# Designing a minibinder for an arginine-rich, partly greasy site on YtxJ

This site poses a mixed chemical problem. Its arginines and histidines call for acidic or polar partners, its one nearby glutamate calls for the opposite, and between them lie small greasy patches and several serines and threonines. A binder must satisfy charge and polarity while still fitting closely against the hydrophobic parts.

The target is the bacillithiol system redox-active protein YtxJ from Chitinophagia; the sequence used may be a single domain of it.

Target sequence: MKWTPLQSMEQLNEIVTNSGTSTALLFKHSTRCSISTVALERLNKSSLSDRVPAYLLDLLSYREISNAIATRLQVPHESPQVLLIKNGECFYDESHLSITVEDIEKTLDKN

The binder is a 73-residue helical minibinder, and it served as the first baseline.

Starting binder sequence: QRLRGMSDDFLRALYIHFEREGDLDSYDAALVAIRSGDKREAARIVRRAIARTEDEEERGALQWQLRQIEAAN

Predicted starting complex, target first:
């Protein structure tokens, strides 16, 4: 698994406003949350970044970006949280220990 | 399988939490409670973790997990 750090509003703007057939994966991570650490470990064991660009948000360092994700994509904030974004819209989100690689892969297979 | 996988991963999250707190005795008690299906004791230990956690993101995630424990049959 290879992560691109999400560290600017410009990056978020490009992800959200980018129209097309490509999907992006966003993961909201808290470095102080043990549940978030376990969810990150699950994702790190996967090859999901071979299928789609994957972005890691350190939400403690970039709270403004975390708030903008919730507002612009109309997805209530959770932590940890994974989002799949295509055509400027979030079409899948999941949170906490419900985050699984299997569910993400199945969702990517359908879309 | 989903419940079993969630239990193992939750135990790992509790290990990380209690190791940071220097309280692996609470982790050992949580391990016993969860593996034996003792919901009351598991909930008690998780509530203590919630009360001691200063991070809002971790508190929210632990509260979510507590609701799963209390809803389990």
């Amino acid at each position: 698994m290879k992560w691109t750090p999400l560290q600017s509003m410009e990056q978020l703007n490009e992800i959200v406003t980018n129209s097309g057939t490509s999907t992006a994966l966003l993961f909201k991570h808290s470095t102080r949350c043990s549940i978030s650490t376990v969810a990150l470990e699950r994702l790190n064991k996967s090859s999901l970044s071979d299928r789609v660009p994957a972005y890691l948000l350190d939400l403690l360092s970039y709270r403004e970006i975390s708030n903008a994700i919730a507002t612009r994509l109309q997805v209530p904030h959770e932590s940890p949280q994974v989002l799949l974004i295509k055509n400027g819209e979030c079409f899948y989100d999941e949170s906490h220990l419900s985050i699984t690689v299997e569910d993400i892969e199945k969702t990517l297979d359908k879309n | 399988q989903r419940l079993r996988g969630m239990s193992d991963d939750f135990l790992r999250a509790l290990y990380i939490h209690f190791e940071r707190e220097g309280d692996l005795d609470s982790y050992d008690a949580a391990l016993v409670a969860i593996r034996s299906g003792d919901k009351r004791e598991a909930a008690r230990i998780v509530r203590r973790a919630i009360a001691r956690t200063e991070d809002e993101e971790e508190r929210g995630a632990l509260q979510w997990q507590l609701r799963q424990i209390e809803a389990a049959n």

All structures here are computed models, and whether a mutation helped or hurt binding was likewise judged by computation, not by experiment.

In the starting model, two binder helices do most of the work. On helix 1, D9 pairs with the target's R42, R12 pairs with the target's E41, and F10, A13 and I16 pack against the surface. On helix 4, E57 faces the target's R63, E58 reaches S34, and A61 and W64 lie near I35 and H96.

## E57Q

Binder residue E57, on helix 4, packed against the target's S30, L59 and S79, formed a salt bridge with R63, and hydrogen bonded to H77 and S79. The mutation kept a side chain of similar size but removed its charge. The mutant was expected to be a far weaker binder, so the baseline stayed as it was. The model could not place it reliably, leaving no new contacts to interpret. A likely reason is that neutral glutamine cannot form a salt bridge with R63.

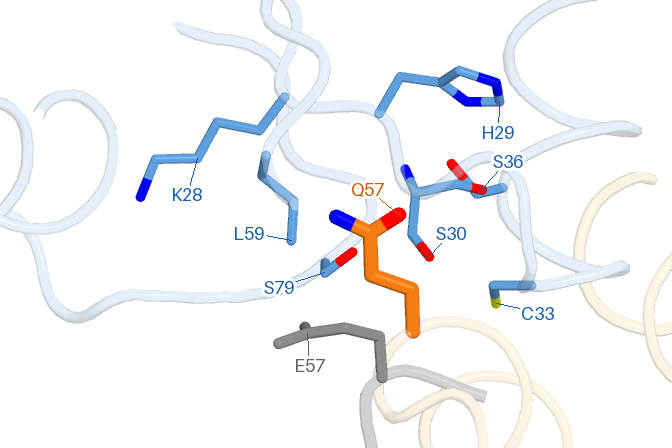
Close-up of E57Q modelled on the earlier design's pose, with the old side chain in gray, the new one in orange and target residues, including S30, L59 and S79, in blue. These views use one predicted model apiece and draw its polar contacts as dashes; the description keeps to bonds found in a majority of the models.

## D9S + A13M + I16L

All three mutations sat on helix 1. D9 packed on the target's V38 and R42 and formed a salt bridge with R42. A13 packed on S34 and I35, and its backbone hydrogen bonded to S34. I16 packed on S34 and T37. Predicted affinity decreased greatly, and the baseline was kept. No dependable binding pose emerged. Serine cannot replace the charge of D9, which may have contributed, but the three effects cannot be separated here.

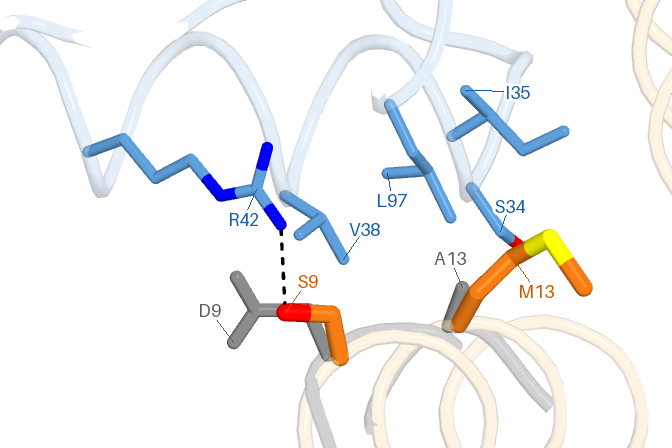
Close-up of D9S and A13M beside the target's S34, I35, V38, R42 and L97.

## D9E + R20A + E58F

D9 again began with its salt bridge to the target's R42. R20, further along helix 1, used its side chain to hydrogen bond to the backbone of R32. E58, on helix 4, packed on C33 and hydrogen bonded to both the side chain and the backbone of S34. The predicted effect was strongly negative, and the baseline did not change. The modelled arrangement was too uncertain to assign new contacts. D9E preserved the negative charge, whereas R20A and E58F both removed polar groups; that loss is a plausible cause, though the blame cannot be divided.

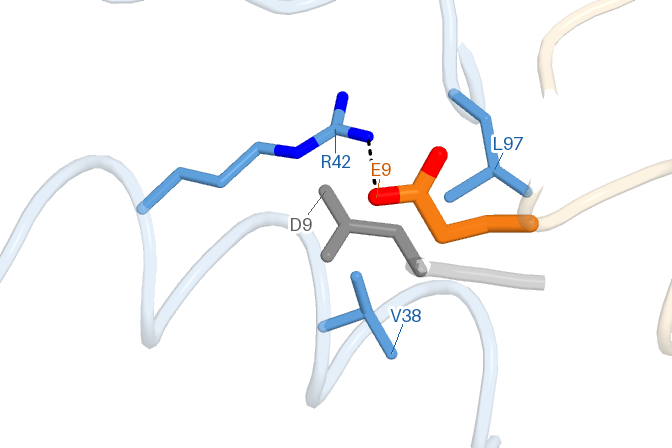
Close-up of D9E near the target's V38, R42 and L97.

## A13L

This mutant tested A13 alone. The small alanine packed on the target's S34 and I35 while its backbone hydrogen bonded to S34. Leucine ranked far lower in predicted affinity, so A13 stayed in the baseline. The model gave no trustworthy placement for the mutant. The larger side chain probably did not fit where helix 1 runs close to the target.

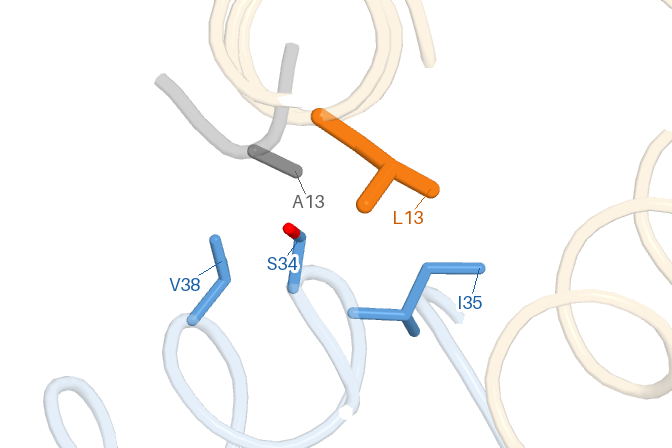
Close-up of A13L with the target's S34, I35 and V38.

## E58Y

E58 packed on the target's C33 and hydrogen bonded to S34, at both its side chain and its backbone. Tyrosine brought an aromatic ring and a hydroxyl group in place of the acid. The mutant was predicted to be a much weaker binder, and the baseline was retained. Its position on the target could not be modelled with confidence. Tyrosine is bulkier and lacks glutamate's negative charge, so it was probably a poor substitute in this polar spot.

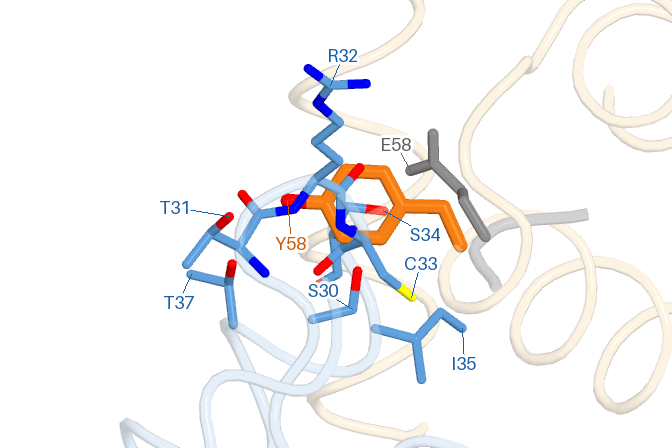
Close-up of E58Y modelled on the earlier design's pose, near target residues including R32, C33 and S34.

## E57A

E57 still had its full set of contacts in the baseline: packing on the target's S30, L59 and S79, a salt bridge with R63, and hydrogen bonds to H77 and S79. Alanine cut the side chain back to a single methyl group. Predicted affinity was far lower, and the baseline stood. Again, no reliable complex was available for reading contacts. Alanine has neither charge nor hydrogen-bonding groups in its side chain, so the likely cost was the loss of E57's polar interactions.

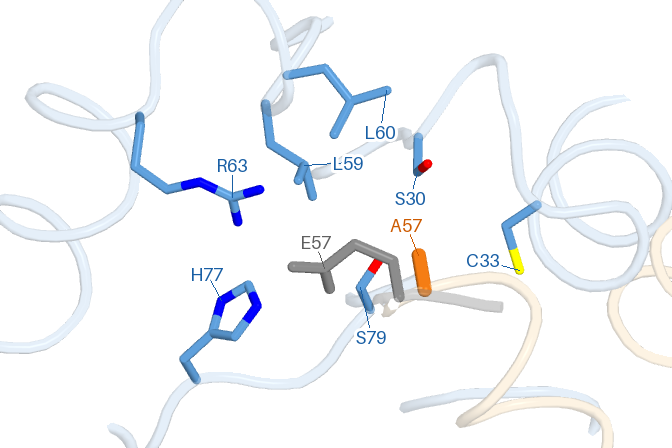
Close-up of E57A modelled on the earlier design's pose, with target residues including S30, R63, H77 and S79.

## I16L + H17R + A61K

I16 packed on the target's S34 and T37, while its neighbor H17 made only marginal contact with S34. A61, on helix 4, packed on I35. The combined mutant ranked far lower in predicted affinity, leaving the baseline unchanged. The model did not settle on a credible pose. Placing a long, charged lysine near greasy I35 may have been unfavorable, but this mutant does not isolate that mutation from the other two.

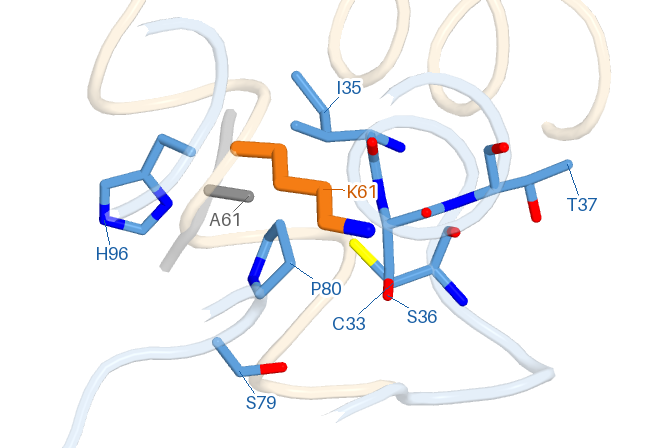
Close-up of A61K modelled on the earlier design's pose, near target residues including C33, I35 and H96.

## R12N + I16T + E58T

R12 packed on the target's V38 and E41 and formed a salt bridge with E41. I16 packed on S34 and T37, and E58 made its contacts with C33 and S34. The predicted effect was strongly negative, so none of these mutations was carried forward. This time the contacts could be read. N12 made only slight contact with V38, T16 kept S34 but not T37, and T58 hydrogen bonded to the backbone of R32 instead of to S34. The binder's unmutated E57 also lost its hydrogen bonds to H77 and S79. Neutral asparagine cannot maintain the salt bridge with E41, one likely contributor among several.

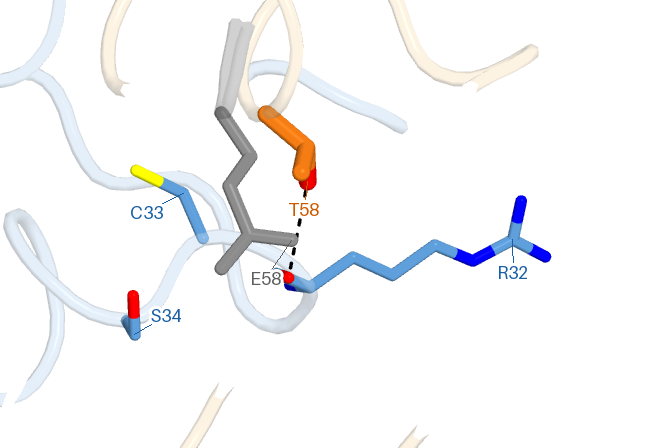
Close-up of E58T with the target's R32, C33 and S34.

## E58L

Here E58, with its packing on the target's C33 and its hydrogen bonds to S34, was replaced by a purely greasy side chain. The mutant was expected to be a far weaker binder, and E58 remained in the baseline. No interpretable pose resulted. Leucine's side chain cannot form hydrogen bonds, which probably made it a poor replacement beside S34.

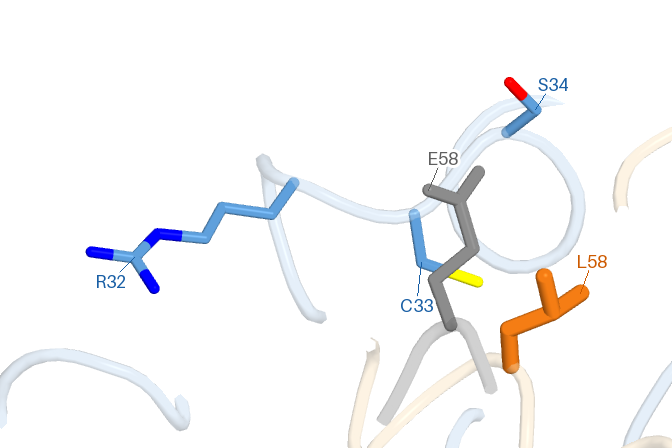
Close-up of E58L with the target's R32, C33 and S34.

## A61F

A61 packed on the target's I35 from helix 4. Phenylalanine offered a much larger greasy surface at the same point. Predicted affinity decreased greatly, and the baseline kept its alanine. The model could not say with confidence how the mutant would sit. Although phenylalanine suits greasy surroundings in general, its bulk was probably too great here.

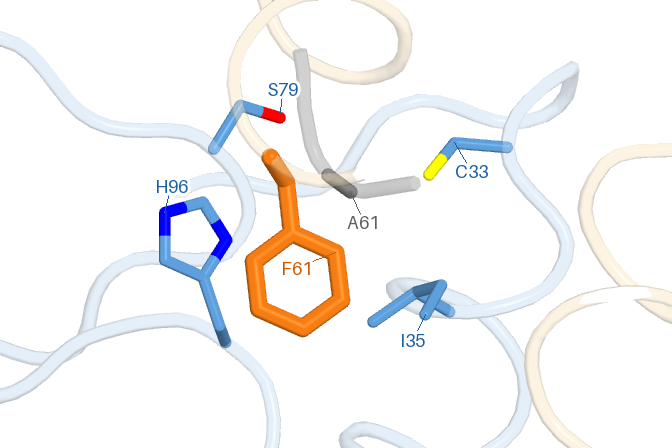
Close-up of A61F modelled on the earlier design's pose, with the target's C33, I35, S79 and H96.

## E57D

E57 packed on the target's S30, L59 and S79, formed a salt bridge with R63, and hydrogen bonded to H77 and S79. Aspartate kept the acid on a shorter side chain. The predicted effect was positive, and this mutant became the new baseline. D57 kept the salt bridge with R63, its packing on S30 and S79, and the hydrogen bond to S79, but lost L59 and H77. Nearby, the binder's D55 gained a hydrogen bond to S30. Retaining the negative charge probably mattered, though the contacts do not clearly show why aspartate surpassed glutamate.

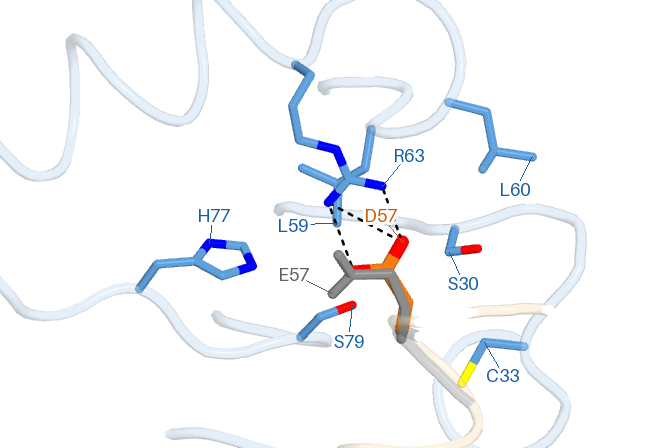
Close-up of E57D with target residues including S30, L59, R63, H77 and S79.

## A71R

A71 lay near the end of helix 4 and had no steady contact with the target. Arginine added length and positive charge there. The mutant ranked higher in predicted affinity and became the baseline, now carrying E57D + A71R. R71 made no steady target contact either, so the interface does not explain the gain.

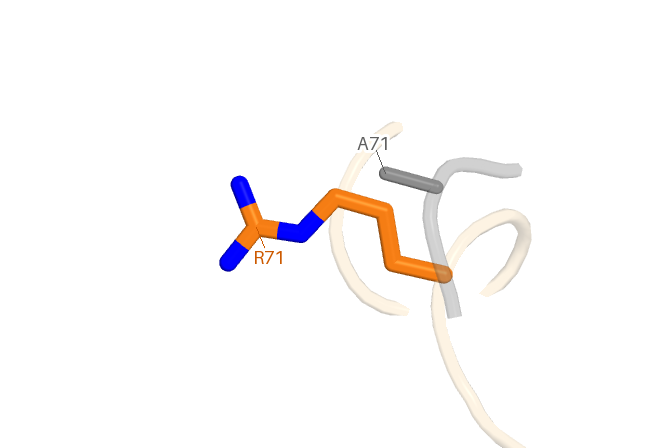
Close-up of A71R, where no target residue is close enough to be drawn.

## D9L + R12H + A13T

In the baseline, D9 paired with the target's R42, R12 paired with E41, and A13 packed on S34 and I35 with a backbone hydrogen bond to S34. The triple mutant was predicted to bind far more weakly, and the baseline was unchanged. L9 only grazed V38, R42 and L97. H12 packed on V38 and hydrogen bonded to E41. T13 kept the backbone hydrogen bond and packed on S34, I35, V38 and L97.

Elsewhere, R20 gained a hydrogen bond to T37, and W64 gained one to H96 plus packing on L97, while F10 lost I35. More contacts did not mean a better prediction. Leucine's inability to form D9's salt bridge may have contributed, but the mutations were not tested separately.

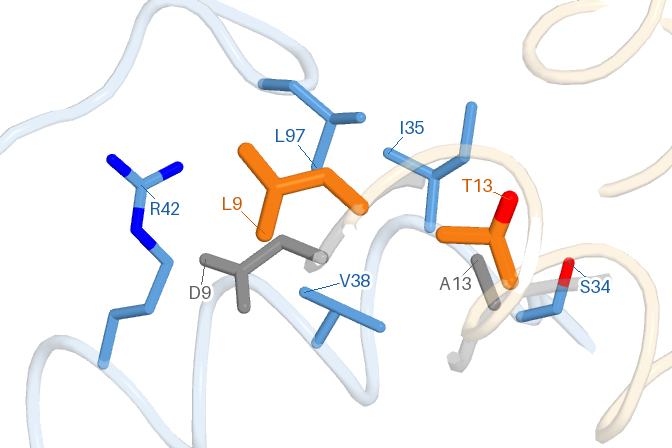
Close-up of D9L and A13T with the target's S34, I35, V38, R42 and L97.

## D25R

D25 sat on helix 2, without steady contact with the target. The mutation reversed its charge. Predicted affinity was essentially unchanged, and the baseline kept D25. R25 also made no steady contact, which is consistent with a neutral result.

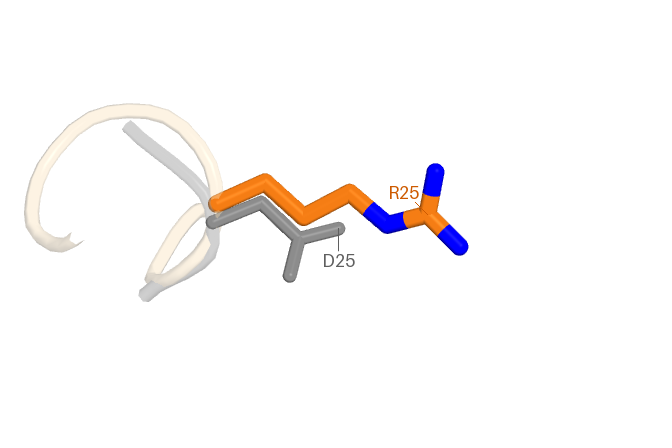
Close-up of D25R, with no target residue near enough to be drawn.

## E21Q + V32K + E70L

These residues, on helices 1, 2 and 4 respectively, all lacked steady target contact. Together, the mutations were predicted to increase affinity, and the triple mutant became the new baseline. None of the new side chains touched the target steadily.

The interface nevertheless shifted. R20 exchanged its hydrogen bond to the backbone of R32 for one to the backbone of T31 and another to T37, and D57 gained a hydrogen bond to H77. F10 lost its packing on I35, and A13 lost its packing on S34. The added polar contacts may have helped, but the contacts do not show which mutation was responsible.

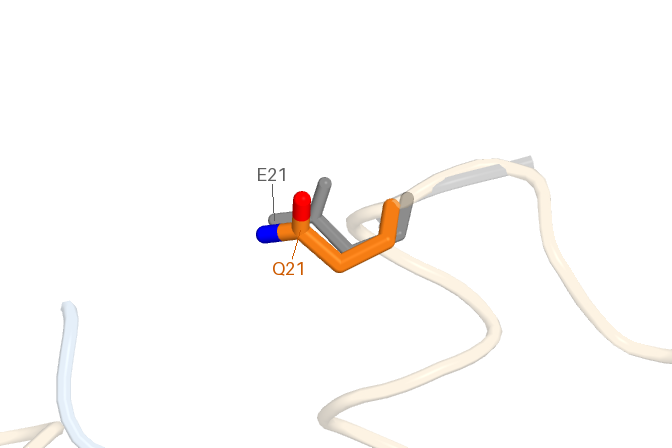
Close-up of E21Q, with no target residue close enough to be drawn.

## R12N + A13N + E58Y

In this baseline, R12 packed on the target's V38 and held its salt bridge with E41. A13 packed on I35 and kept its backbone hydrogen bond to S34, while E58 packed on R32 and C33. The mutant ranked far lower in predicted affinity, and the baseline was kept. No firm pose was available to show replacement contacts. Loss of charge at R12 and E58 is a plausible contributor, but the combination hides each mutation's share.

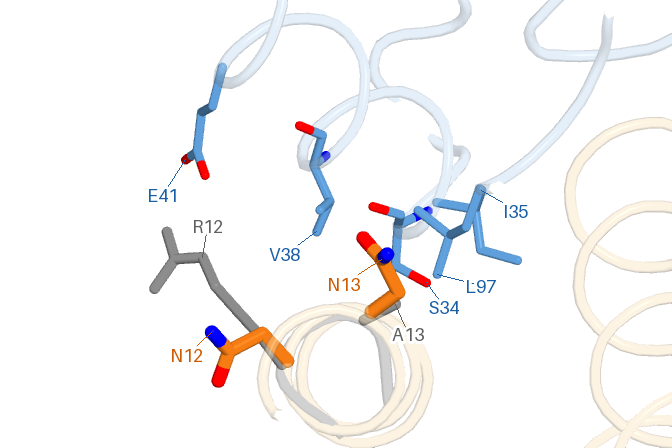
Close-up of R12N and A13N modelled on the earlier design's pose, with the target's S34, I35, V38, E41 and L97.

## The overall best design

The best design was the E21Q + V32K + E70L mutant, which also carried E57D + A71R. It was predicted to be a far stronger binder than the starting design, and its interface was modelled with confidence.

Final binder sequence: QRLRGMSDDFLRALYIHFERQGDLDSYDAALKAIRSGDKREAARIVRRAIARTEDEDERGALQWQLRQILRAN

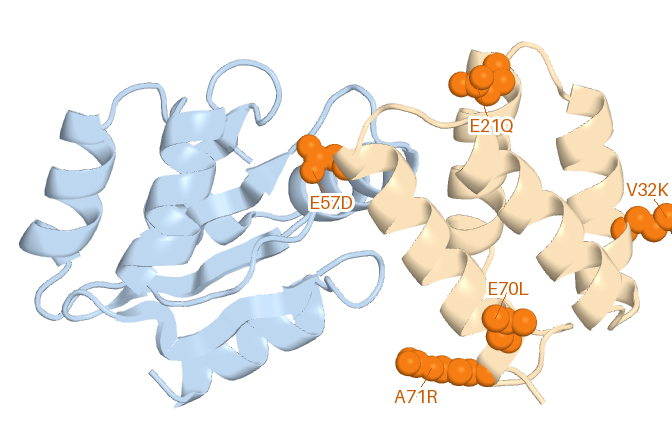
The whole final complex, with the target in pale blue, the binder in pale orange and the side chains that differ from the start shown as orange spheres.

## What this target wants from a binder

The predictions most clearly favor an acid at binder position 57, facing the target's R63. Aspartate ranked above glutamate, while neutral glutamine and alanine each ranked far lower when tested alone. Position 58 favors glutamate: tyrosine and leucine failed individually in the predictions, and mutants containing phenylalanine or threonine there also ranked far lower.

Positions 13 and 61 favor alanine, a small side chain that fits close to the target. Leucine at 13 and phenylalanine at 61 were each predicted to be costly alone. The poor results with methionine, threonine or asparagine at 13, and with lysine at 61, came in combinations and are less certain guides.

On helix 1, keeping D9 opposite the target's R42 and R12 opposite E41 is sensible charge matching. I16 packs on S34, and R20 supplies hydrogen bonds to T31 and T37. Replacements at these four positions appeared only in poorly ranked combinations, so their individual importance remains unproven. F10 and W64 contribute greasy and aromatic contacts around L97, with W64 also touching I35 and H96, but neither was mutated.

Avoid removing the acids on helix 4 or forcing bulk into its tight alanine position or the one on helix 1. Positions away from the interface deserve attention too: A71R alone, and E21Q + V32K + E70L together, improved the predictions without steady contacts of their own, whereas D25R made no real difference. Such gains are worth testing, but the contacts alone give no rule for finding them.